# Mutational analysis of a nanobody against GrlR

The surface that the nanobody covers on GrlR, a negative regulator from Enterobacterales, consists mostly of β-strands, together with a short loop. It presents nonpolar methionine, valine and proline side chains among charged and polar ones.

Target sequence: MKDGIYRVTFDSNQNDYGFGIVTVRNGSINGGDHTCYYQGVFVGDKVDLRVVTYNKNNTSVFGDLDKFNLDLSFREMPGGAVFDGCVSGRSDLKLKGSMHFLDDAV

Starting nanobody: QVQLQESGGGLVQPGGSLRLSCAASGDFDSLDAVGWYRQAPGHQRELVAVKVIYNETFYTESVKGRFTISRDNARKMVYLQMNSLKPEDTAVYYCNAGTFSAWDSSWDEGDYWGQGTQVTVSS

This is the structural model for those sequences.
């Protein structure tokens, strides 16, 4: 993954979606949206992404879960990537999305 | 299960335009990604354009600003509008579609392929 700032969009199989911003740097991915922040490290094309709800007025795309990990696989595309996976330990809770490069980080 | 059939290829002058169409049959609405790939003689097949959830699109750099992918779910169609065509765009163009659940393999290629349509750009 190229280092930089990305916009992300994602959809859950719970009929909900979201969008946010992440920074990729030296094999790590960190970011957030209006509801959650995310932290993870790439191991090859995979990330175990920690997701934590910080905004008590909103719910995550998985409703009742306010802290969880995602087992994600990434695939590079021109100018970004697509990804999919599930909540760790809950393969029935699925997420898919894409990310697009915006700019270098400072 | 989805079947894909391309049309709209042909011979065109440099600077011209073509619109490729891809008619789908079967469970089109379940597809997470639809796209176009091309293969020129002596080259590997390459991504041209893909459209994923929430209208997010990716284009290979050489076609960005000239080509536009679109999807019509009601008509079960995928389109590639190709403008400002160049001789290097000469290739067989393939419609491709799939779901994200096929990630364990080469995702840049989905589960379903059309048979291809020839586009030739010659002076």
């Amino acid at each position: 993954m190229k280092d930089g700032i990305y916009r992300v969009t994602f959809d859950s199989n719970q009929n909900d979606y979201g969008f946010g911003i992440v920074t990729v740097r030296n094999g790590s991915i960190n970011g957030g949206d209006h509801t959650c922040y995310y932290q993870g490290v790439f191991v090859g094309d995979k990330v175990d992404l920690r997701v934590v709800t910080y905004n008590k007025n909103n719910t995550s795309v998985f409703g009742d879960l306010d802290k969880f990990n995602l087992d994600l696989s990434f695939r590079e595309m021109p100018g970004g990537a697509v990804f999919d996976g599930c909540v760790s330990g809950r393969s029935d809770l699925k997420l898919k999305g894409s990310m697009h490069f915006l700019d270098d980080a400072v | 299960q989805v079947q894909l059939q391309e049309s709209g290829g042909g011979l065109v002058q440099p600077g011209g335009s073509l619109r490729l169409s891809c008619a789908a049959s079967g469970d089109f609405d379940s597809l997470d990604a639809v796209g176009w790939y091309r293969q020129a003689p002596g080259h590997q097949r390459e991504l041209v354009a893909v459209k994923v959830i929430y209208n997010e699109t990716f284009y290979t750099e050489s076609v960005k600003g000239r080509f536009t992918i679109s999807r019509d779910n009601a008509r079960k169609m995928v389109y590639l509008q190709m403008n400002s065509l160049k001789p290097e765009d000469t290739a067989v163009y393939y419609c491709n579609a799939g779901t994200f659940s096929a990630w364990d393999s080469s995702w840049d290629e989905g589960d379903y392929w059309g048979q291809g349509t020839q586009v030739t750009v010659s002076s």

All structures and binding changes described here are computed, and none is confirmed by measurement. Numbering is sequential along each chain, rather than by an antibody scheme. Each trial mutates the best nanobody so far, called the current lead, which is replaced only when a variant improves on it.

## Trial 1: F100R

In the nanobody's CDR3, F100 rests against target V82, D84 and K96. Predicted binding after F100R is worse than that of the current lead. The variant cannot be placed reliably, but arginine plausibly suits the nonpolar valine and positive lysine poorly, despite the nearby aspartate.

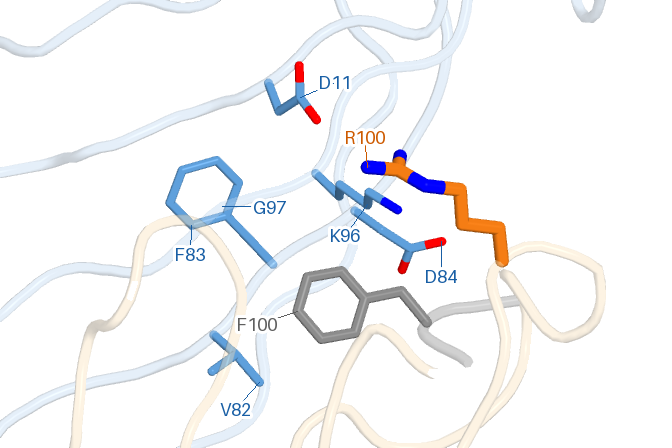
F100R laid onto the earlier pose, with the old side chain gray, the new one orange and target residues, including V82, D84 and K96, blue. Dashes in these pictures mark polar contacts in a single prediction; the description keeps to bonds found in a majority of the models.

## Trial 2: V52S

V52 in CDR2 contacts target V82. V52S loosens the nanobody's predicted hold relative to the current lead. No dependable pose emerges, though a small polar serine would probably give up the hydrophobic contact between the valines.

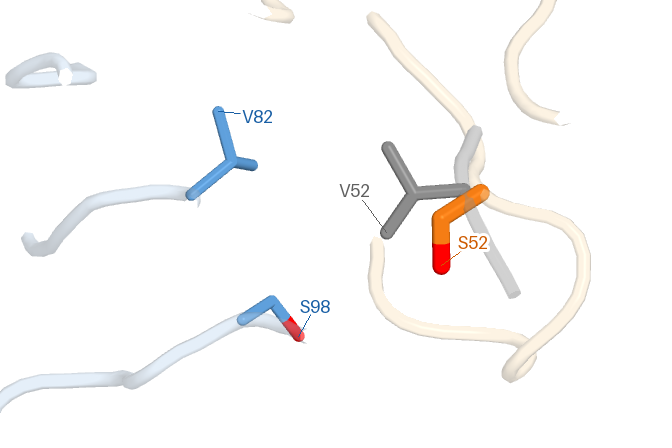
V52S laid onto the earlier pose, beside target V82 and S98.

## Trial 3: D108S

D108 in CDR3 only grazes target R75. D108S leaves the computed stability of the complex about unchanged and is not carried forward. Serine makes the same marginal contact, suggesting that the charge here contributes little.

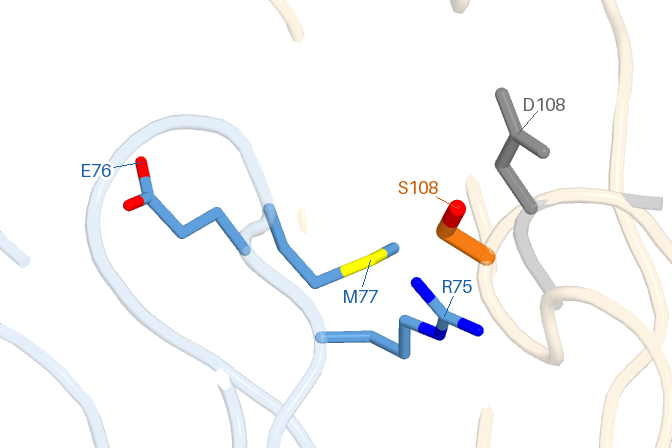
D108S near target R75, E76 and M77.

## Trial 4: F58L

F58 in CDR2 lies among target M77, G80, V82, S98 and H100. The F58L form is predicted to perform worse than the current lead. Its placement is uncertain, but leucine, although hydrophobic, may not cover this broad patch as a flat phenyl ring does.

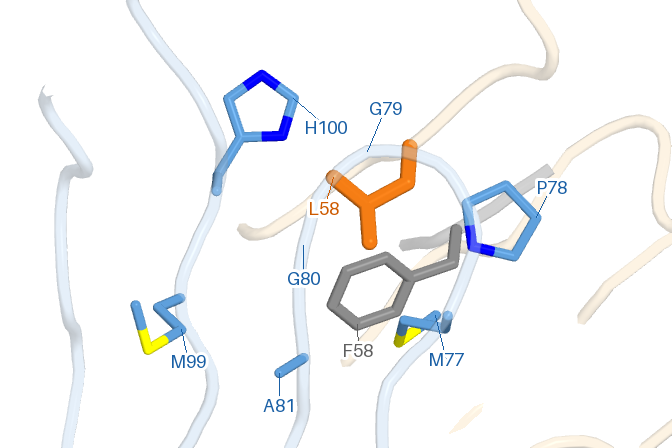
F58L beside target M77 to A81 and H100.

## Trial 5: D32N/E56Q/F100H

Nanobody D32, in CDR1, forms a salt bridge with target K96. E56, in CDR2, pairs with target R7 and touches target H100, while nanobody F100 meets target V82, D84 and K96. With D32N/E56Q/F100H, the nanobody is expected to bind worse than the current lead. The new contacts are unresolved. Neutral amides cannot preserve the salt bridges, but that loss cannot be separated from the effect of the histidine.

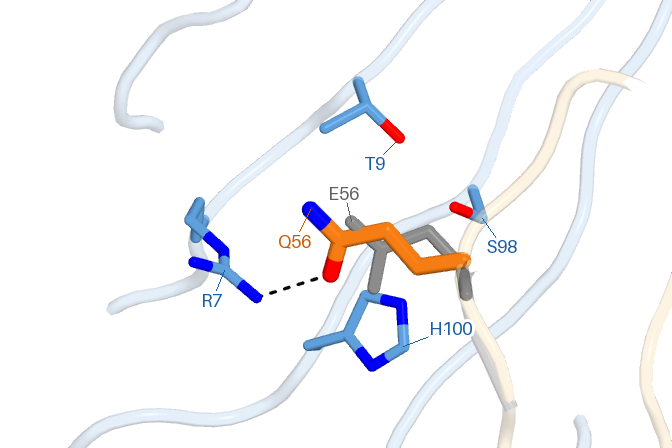
E56Q with target R7, T9, S98 and H100.

## Trial 6: V52N/Y54V

In CDR2, V52 touches target V82, and Y54 lies against target D11 and Y17, hydrogen-bonding to the aspartate. Modelled binding after V52N/Y54V is weaker than that of the current lead, with no trustworthy pose. Asparagine brings polarity to a nonpolar contact and valine cannot make the hydrogen bond, so either may contribute.

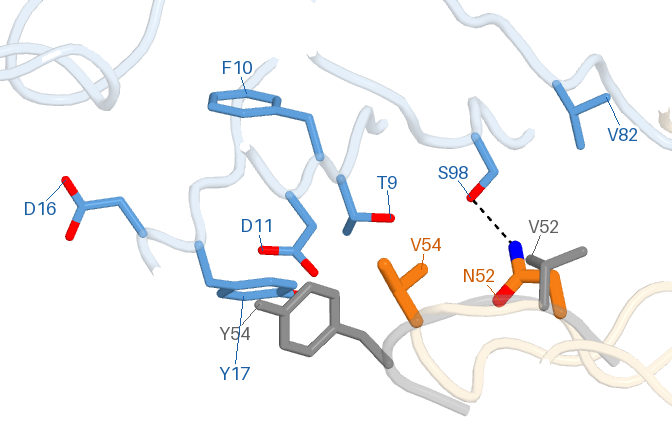
V52N/Y54V near target D11, Y17 and V82.

## Trial 7: F58V/W103S

Nanobody F58 occupies the patch between target M77 and H100, and W103 in CDR3 leans on target R75 and V82. F58V/W103S leaves the predicted hold looser than the current lead's. The bound arrangement is unclear, but removing both aromatic side chains probably sacrifices buried surface.

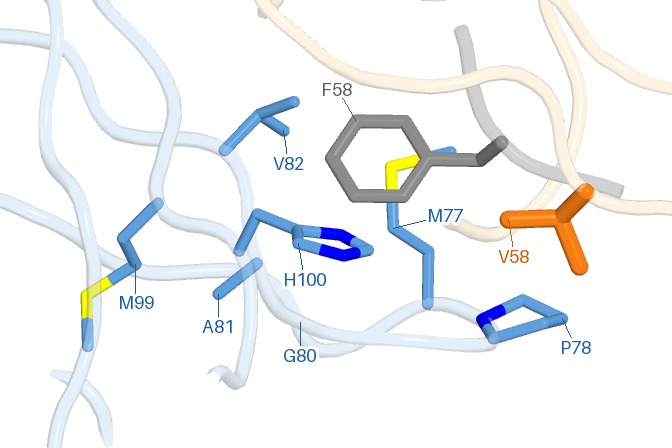
F58V among target M77, V82 and H100.

## Trial 8: Y54F/F100D

Nanobody Y54 hydrogen-bonds to target D11, and nanobody F100 covers target V82, D84 and K96. Y54F/F100D is predicted to destabilize the complex relative to the current lead, and no pose is well supported. Repulsion between the new aspartate and target D84 is a possible cause, although the tyrosine hydroxyl disappears at the same time.

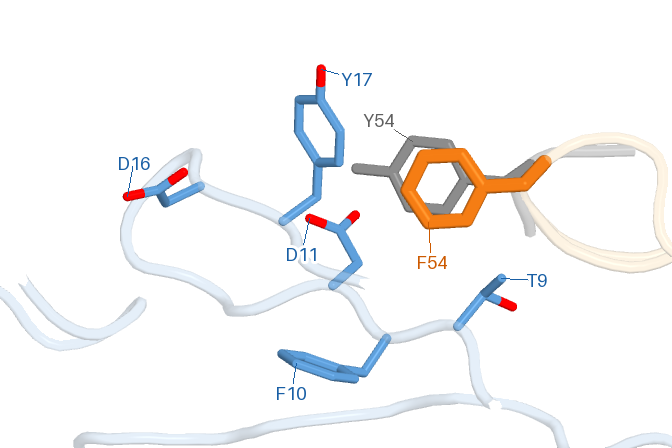
Y54F beside target D11 and Y17.

## Trial 9: I53K/F58W

In CDR2, I53 contacts target K96, and F58 sits between target M77 and H100. The I53K/F58W form is computed to perform worse than the current lead. Its contacts cannot be assigned. The added lysine may repel target K96, or tryptophan may be too bulky for the phenylalanine's site.

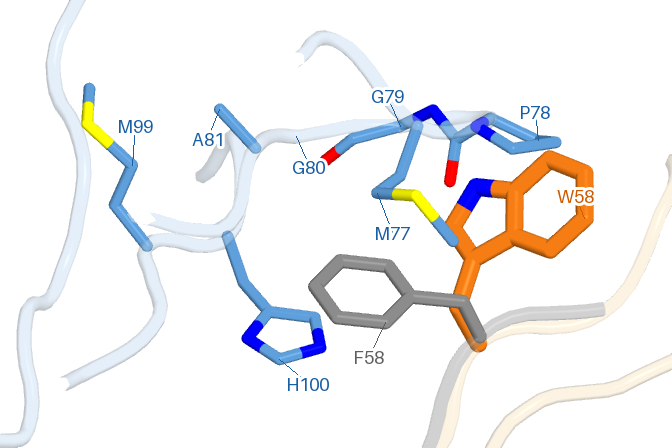
F58W laid onto the earlier pose, near target M77 to A81 and H100.

## Trial 10: G98E/W103Y

In CDR3, G98 has no persistent target contact, whereas W103 rests on target R75 and V82. With G98E/W103Y, the nanobody is expected to bind better, and this variant becomes the current lead.

Nanobody E98 forms a salt bridge with target R75, and Y103 lies on a different patch, comprising target D71, L72, S73, G85 and C86. Nanobody I53 loses its contact with target K96. The mutations may cooperate, with glutamate engaging the arginine as the aromatic ring moves elsewhere, but neither is tested alone.

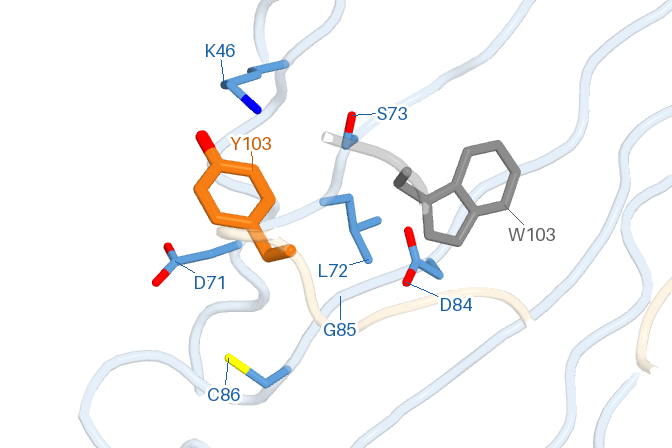
W103Y with the old binder laid onto the new pose, near target D71, L72, S73, G85 and C86.

## Trial 11: E56L

Nanobody E56 pairs with target R7 and lies against target H100. Predicted binding after E56L is far worse than that of the current lead. No reliable structure results, but leucine offers similar bulk without the charge, so the lost salt bridge is the likely cause.

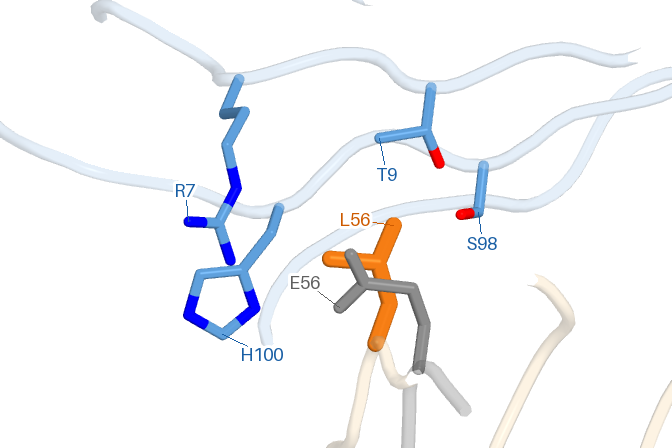
E56L beside target R7 and H100.

## Trial 12: A33L/I53F/F100L

A33 in CDR1 makes no consistent contact. Nanobody I53 now touches target F10 and G97, and nanobody F100 touches target V82 and D84. A33L/I53F/F100L tightens the predicted hold, and all three mutations enter the current lead.

In the variant, L33 brushes target R75, M77 and V82, F53 settles against target K96 and G97, and L100 retains contact with target D84. Added nonpolar bulk at nanobody positions 33 and 53 may improve the fit, though the individual contributions are unknown.

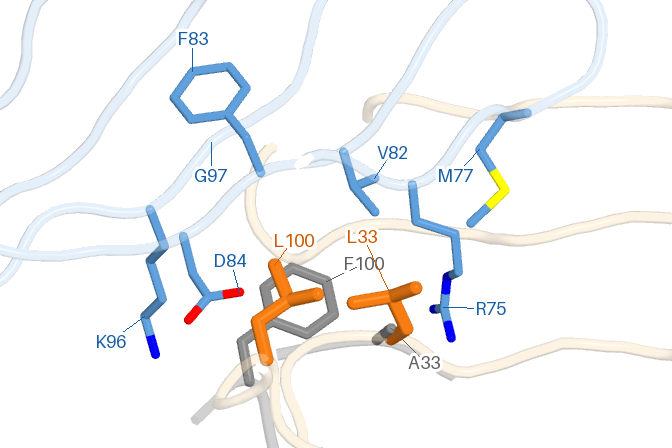
A33L/F100L near target R75, M77, V82 and D84.

## Trial 13: F53D/F58E/S101Y

Nanobody F53 contacts target K96 and G97, while F58 is surrounded by target M77, P78, G80, A81, V82, S98 and H100. S101 in CDR3 skims target D84. F53D/F58E/S101Y is predicted to destabilize the complex greatly compared with the current lead. The variant has no convincing pose. Replacing packed rings with carboxylates, which are costly to remove from water, is a plausible explanation.

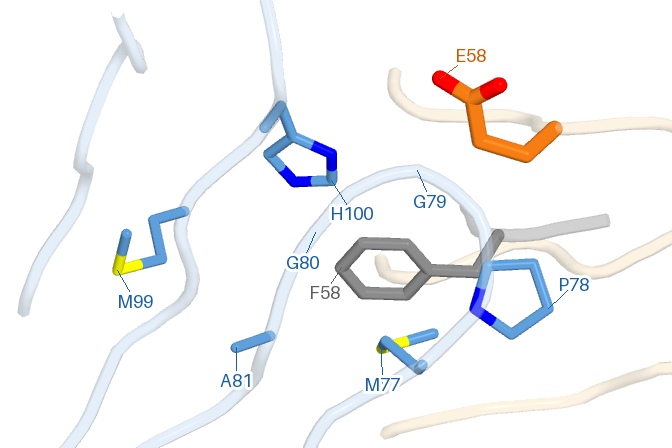
F58E beside target M77 to A81 and H100.

## Trial 14: Y54G

Nanobody Y54 still lies against target D11 and Y17, though without its original hydrogen bond. The Y54G form is predicted to perform better than the current lead and replaces it.

Glycine makes no lasting target contact, so its own interactions do not explain the gain. Neighbouring F53 now also reaches target D11, which suggests that the extra room or backbone freedom lets CDR2 settle more favorably.

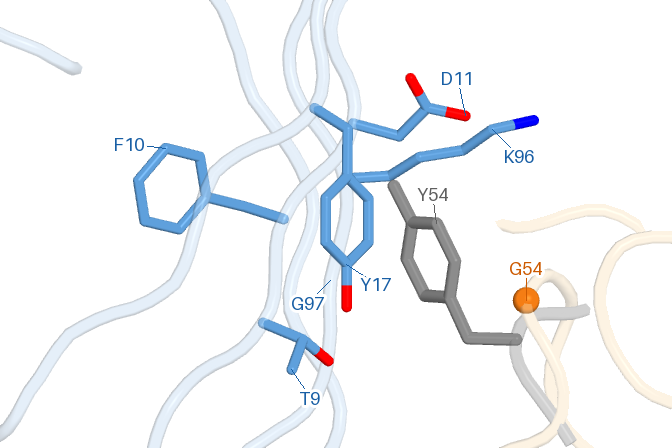
Y54G near target D11, Y17, K96 and G97.

## Trial 15: F53L/L100I/S101F

In the current lead, F53 touches target D11, K96 and G97, L100 meets target V82 and D84, and S101 grazes that aspartate. With F53L/L100I/S101F, the nanobody is expected to bind worse.

The new side chains keep these contacts, except that L53 does not reach target D11. Elsewhere, nanobody L33 no longer packs against target V82, nor Y103 against target L72. These losses suggest a shift in how the nanobody sits, which cannot be traced to one mutation.

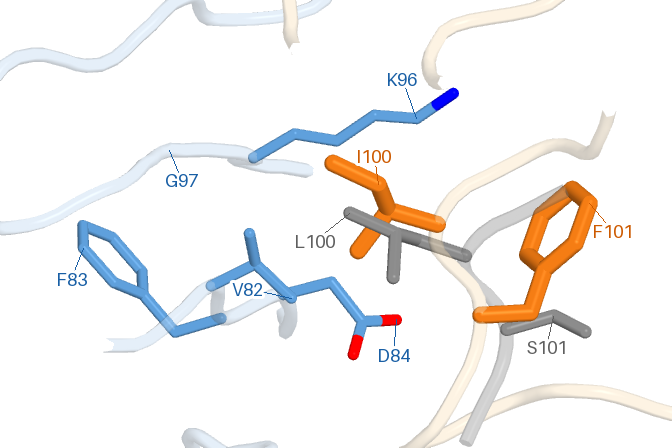
L100I/S101F beside target V82, D84 and K96.

## Trial 16: F58T/L100I/A102N

Nanobody F58 fills the site between target M77 and H100. In CDR3, L100 contacts target V82 and D84, and A102 lightly touches target S73 and D84. Computed binding after F58T/L100I/A102N is far worse than that of the current lead, and the geometry is undetermined. Losing the ring at position 58 probably contributes, as with F58L, although the CDR3 mutations may add to the cost.

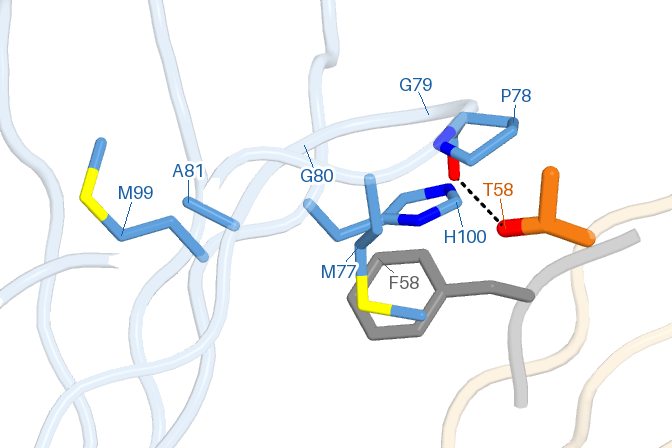
F58T near target M77 to A81 and H100.

## Trial 17: V50I/E56Y

In CDR2, V50 just reaches target M77, and E56 engages target R7 and H100. V50I/E56Y leaves the modelled hold far looser than the current lead's. The variant cannot be positioned with confidence. Tyrosine cannot supply the salt bridge, which fits the result for E56L, but an effect of the isoleucine is not excluded.

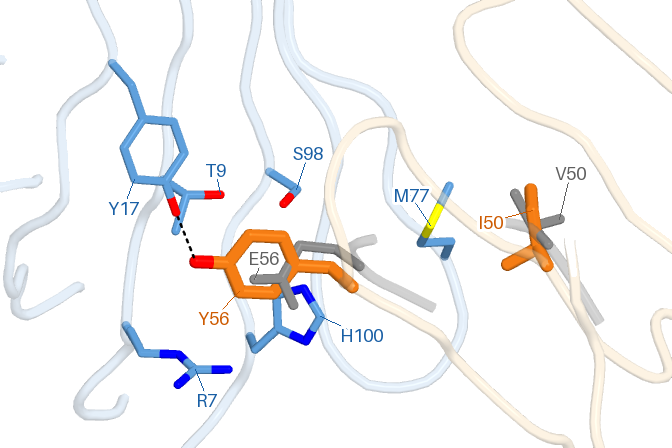
V50I/E56Y with target R7, M77 and H100.

## Trial 18: F53E/L100W/S101N

Nanobody F53 rests on target D11, K96 and G97. In CDR3, L100 covers target V82 and D84, and S101 brushes the latter. F53E/L100W/S101N is predicted to destabilize the complex relative to the current lead.

Nanobody E53 gains a salt bridge with target K96, and W100 contacts target V82, D84 and K96. However, nanobody L33 loses its packing against target V82, as does Y103 against target D71 and L72. The new interactions apparently fail to repay the packing lost.

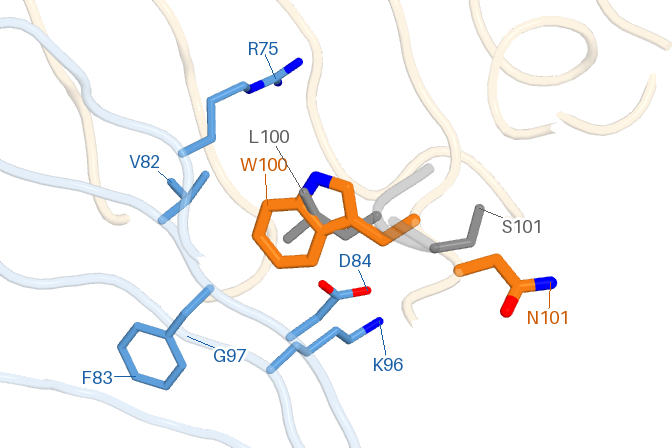
L100W/S101N near target R75, V82, D84 and K96.

## Trial 19: F58L/L100A

Nanobody F58 spans the patch around target M77, V82 and H100, and nanobody L100 meets target V82 and D84. The F58L/L100A form is predicted to perform far worse than the current lead. No credible pose is obtained, but shrinking both side chains probably leaves the surface around target V82 poorly covered.

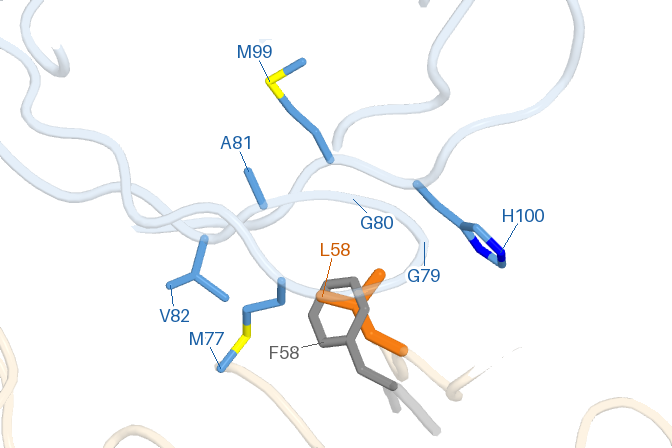
F58L among target M77, V82 and H100.

## The design carrying A33L/I53F/Y54G/G98E/F100L/W103Y

The best design overall is that of trial 14, which also retains the mutations of trials 10 and 12. It is predicted to bind far better than the starting nanobody, and its interface is modelled with moderate confidence.

Final nanobody: QVQLQESGGGLVQPGGSLRLSCAASGDFDSLDLVGWYRQAPGHQRELVAVKVFGNETFYTESVKGRFTISRDNARKMVYLQMNSLKPEDTAVYYCNAETLSAYDSSWDEGDYWGQGTQVTVSS

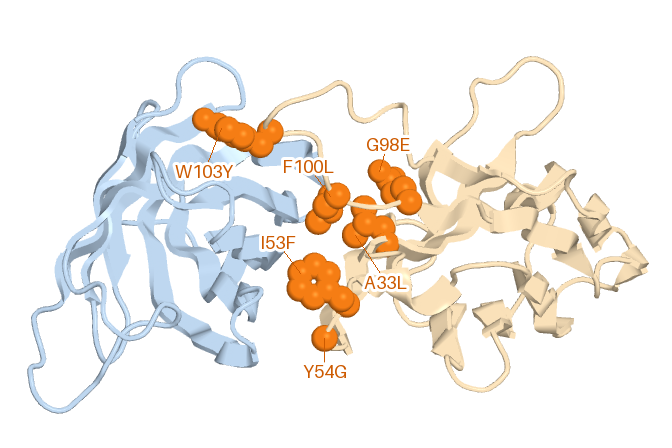
The final complex, with GrlR pale blue, the nanobody pale orange and side chains that differ from the start as orange spheres.

## What the predictions favor against GrlR

The clearest preferences lie in CDR2. The predictions favor glutamate at position 56, paired with target R7, and phenylalanine at 58, seated between target M77, V82 and H100. Every variant that alters either fares worse, including a single mutation at each. Between them, the backbone of nanobody T57 hydrogen-bonds to target H100. Single mutations also favor valine over serine at 52 and, alongside F53, glycine over tyrosine at 54.

Around this core, the favored design sets acidic side chains against basic ones, with nanobody D32 at target K96 and nanobody E98 at target R75. Its leucines supply nonpolar packing: L33 and L100 on target V82, and framework L47 on target P78. Aromatic rings extend the interface, with nanobody F53 on target D11, K96 and G97, and nanobody Y103 on target D71 to S73 and G85. The mutations among these are supported only in combination.

The predictions argue against removing the charge at nanobody position 56, changing the size or polarity of F58, or placing arginine at 100. Other polar residues at 100 and charged residues at 53 also look unfavorable, though they appear only alongside other mutations. A new salt bridge is not expected to be enough when packing elsewhere on the GrlR strands is lost with it.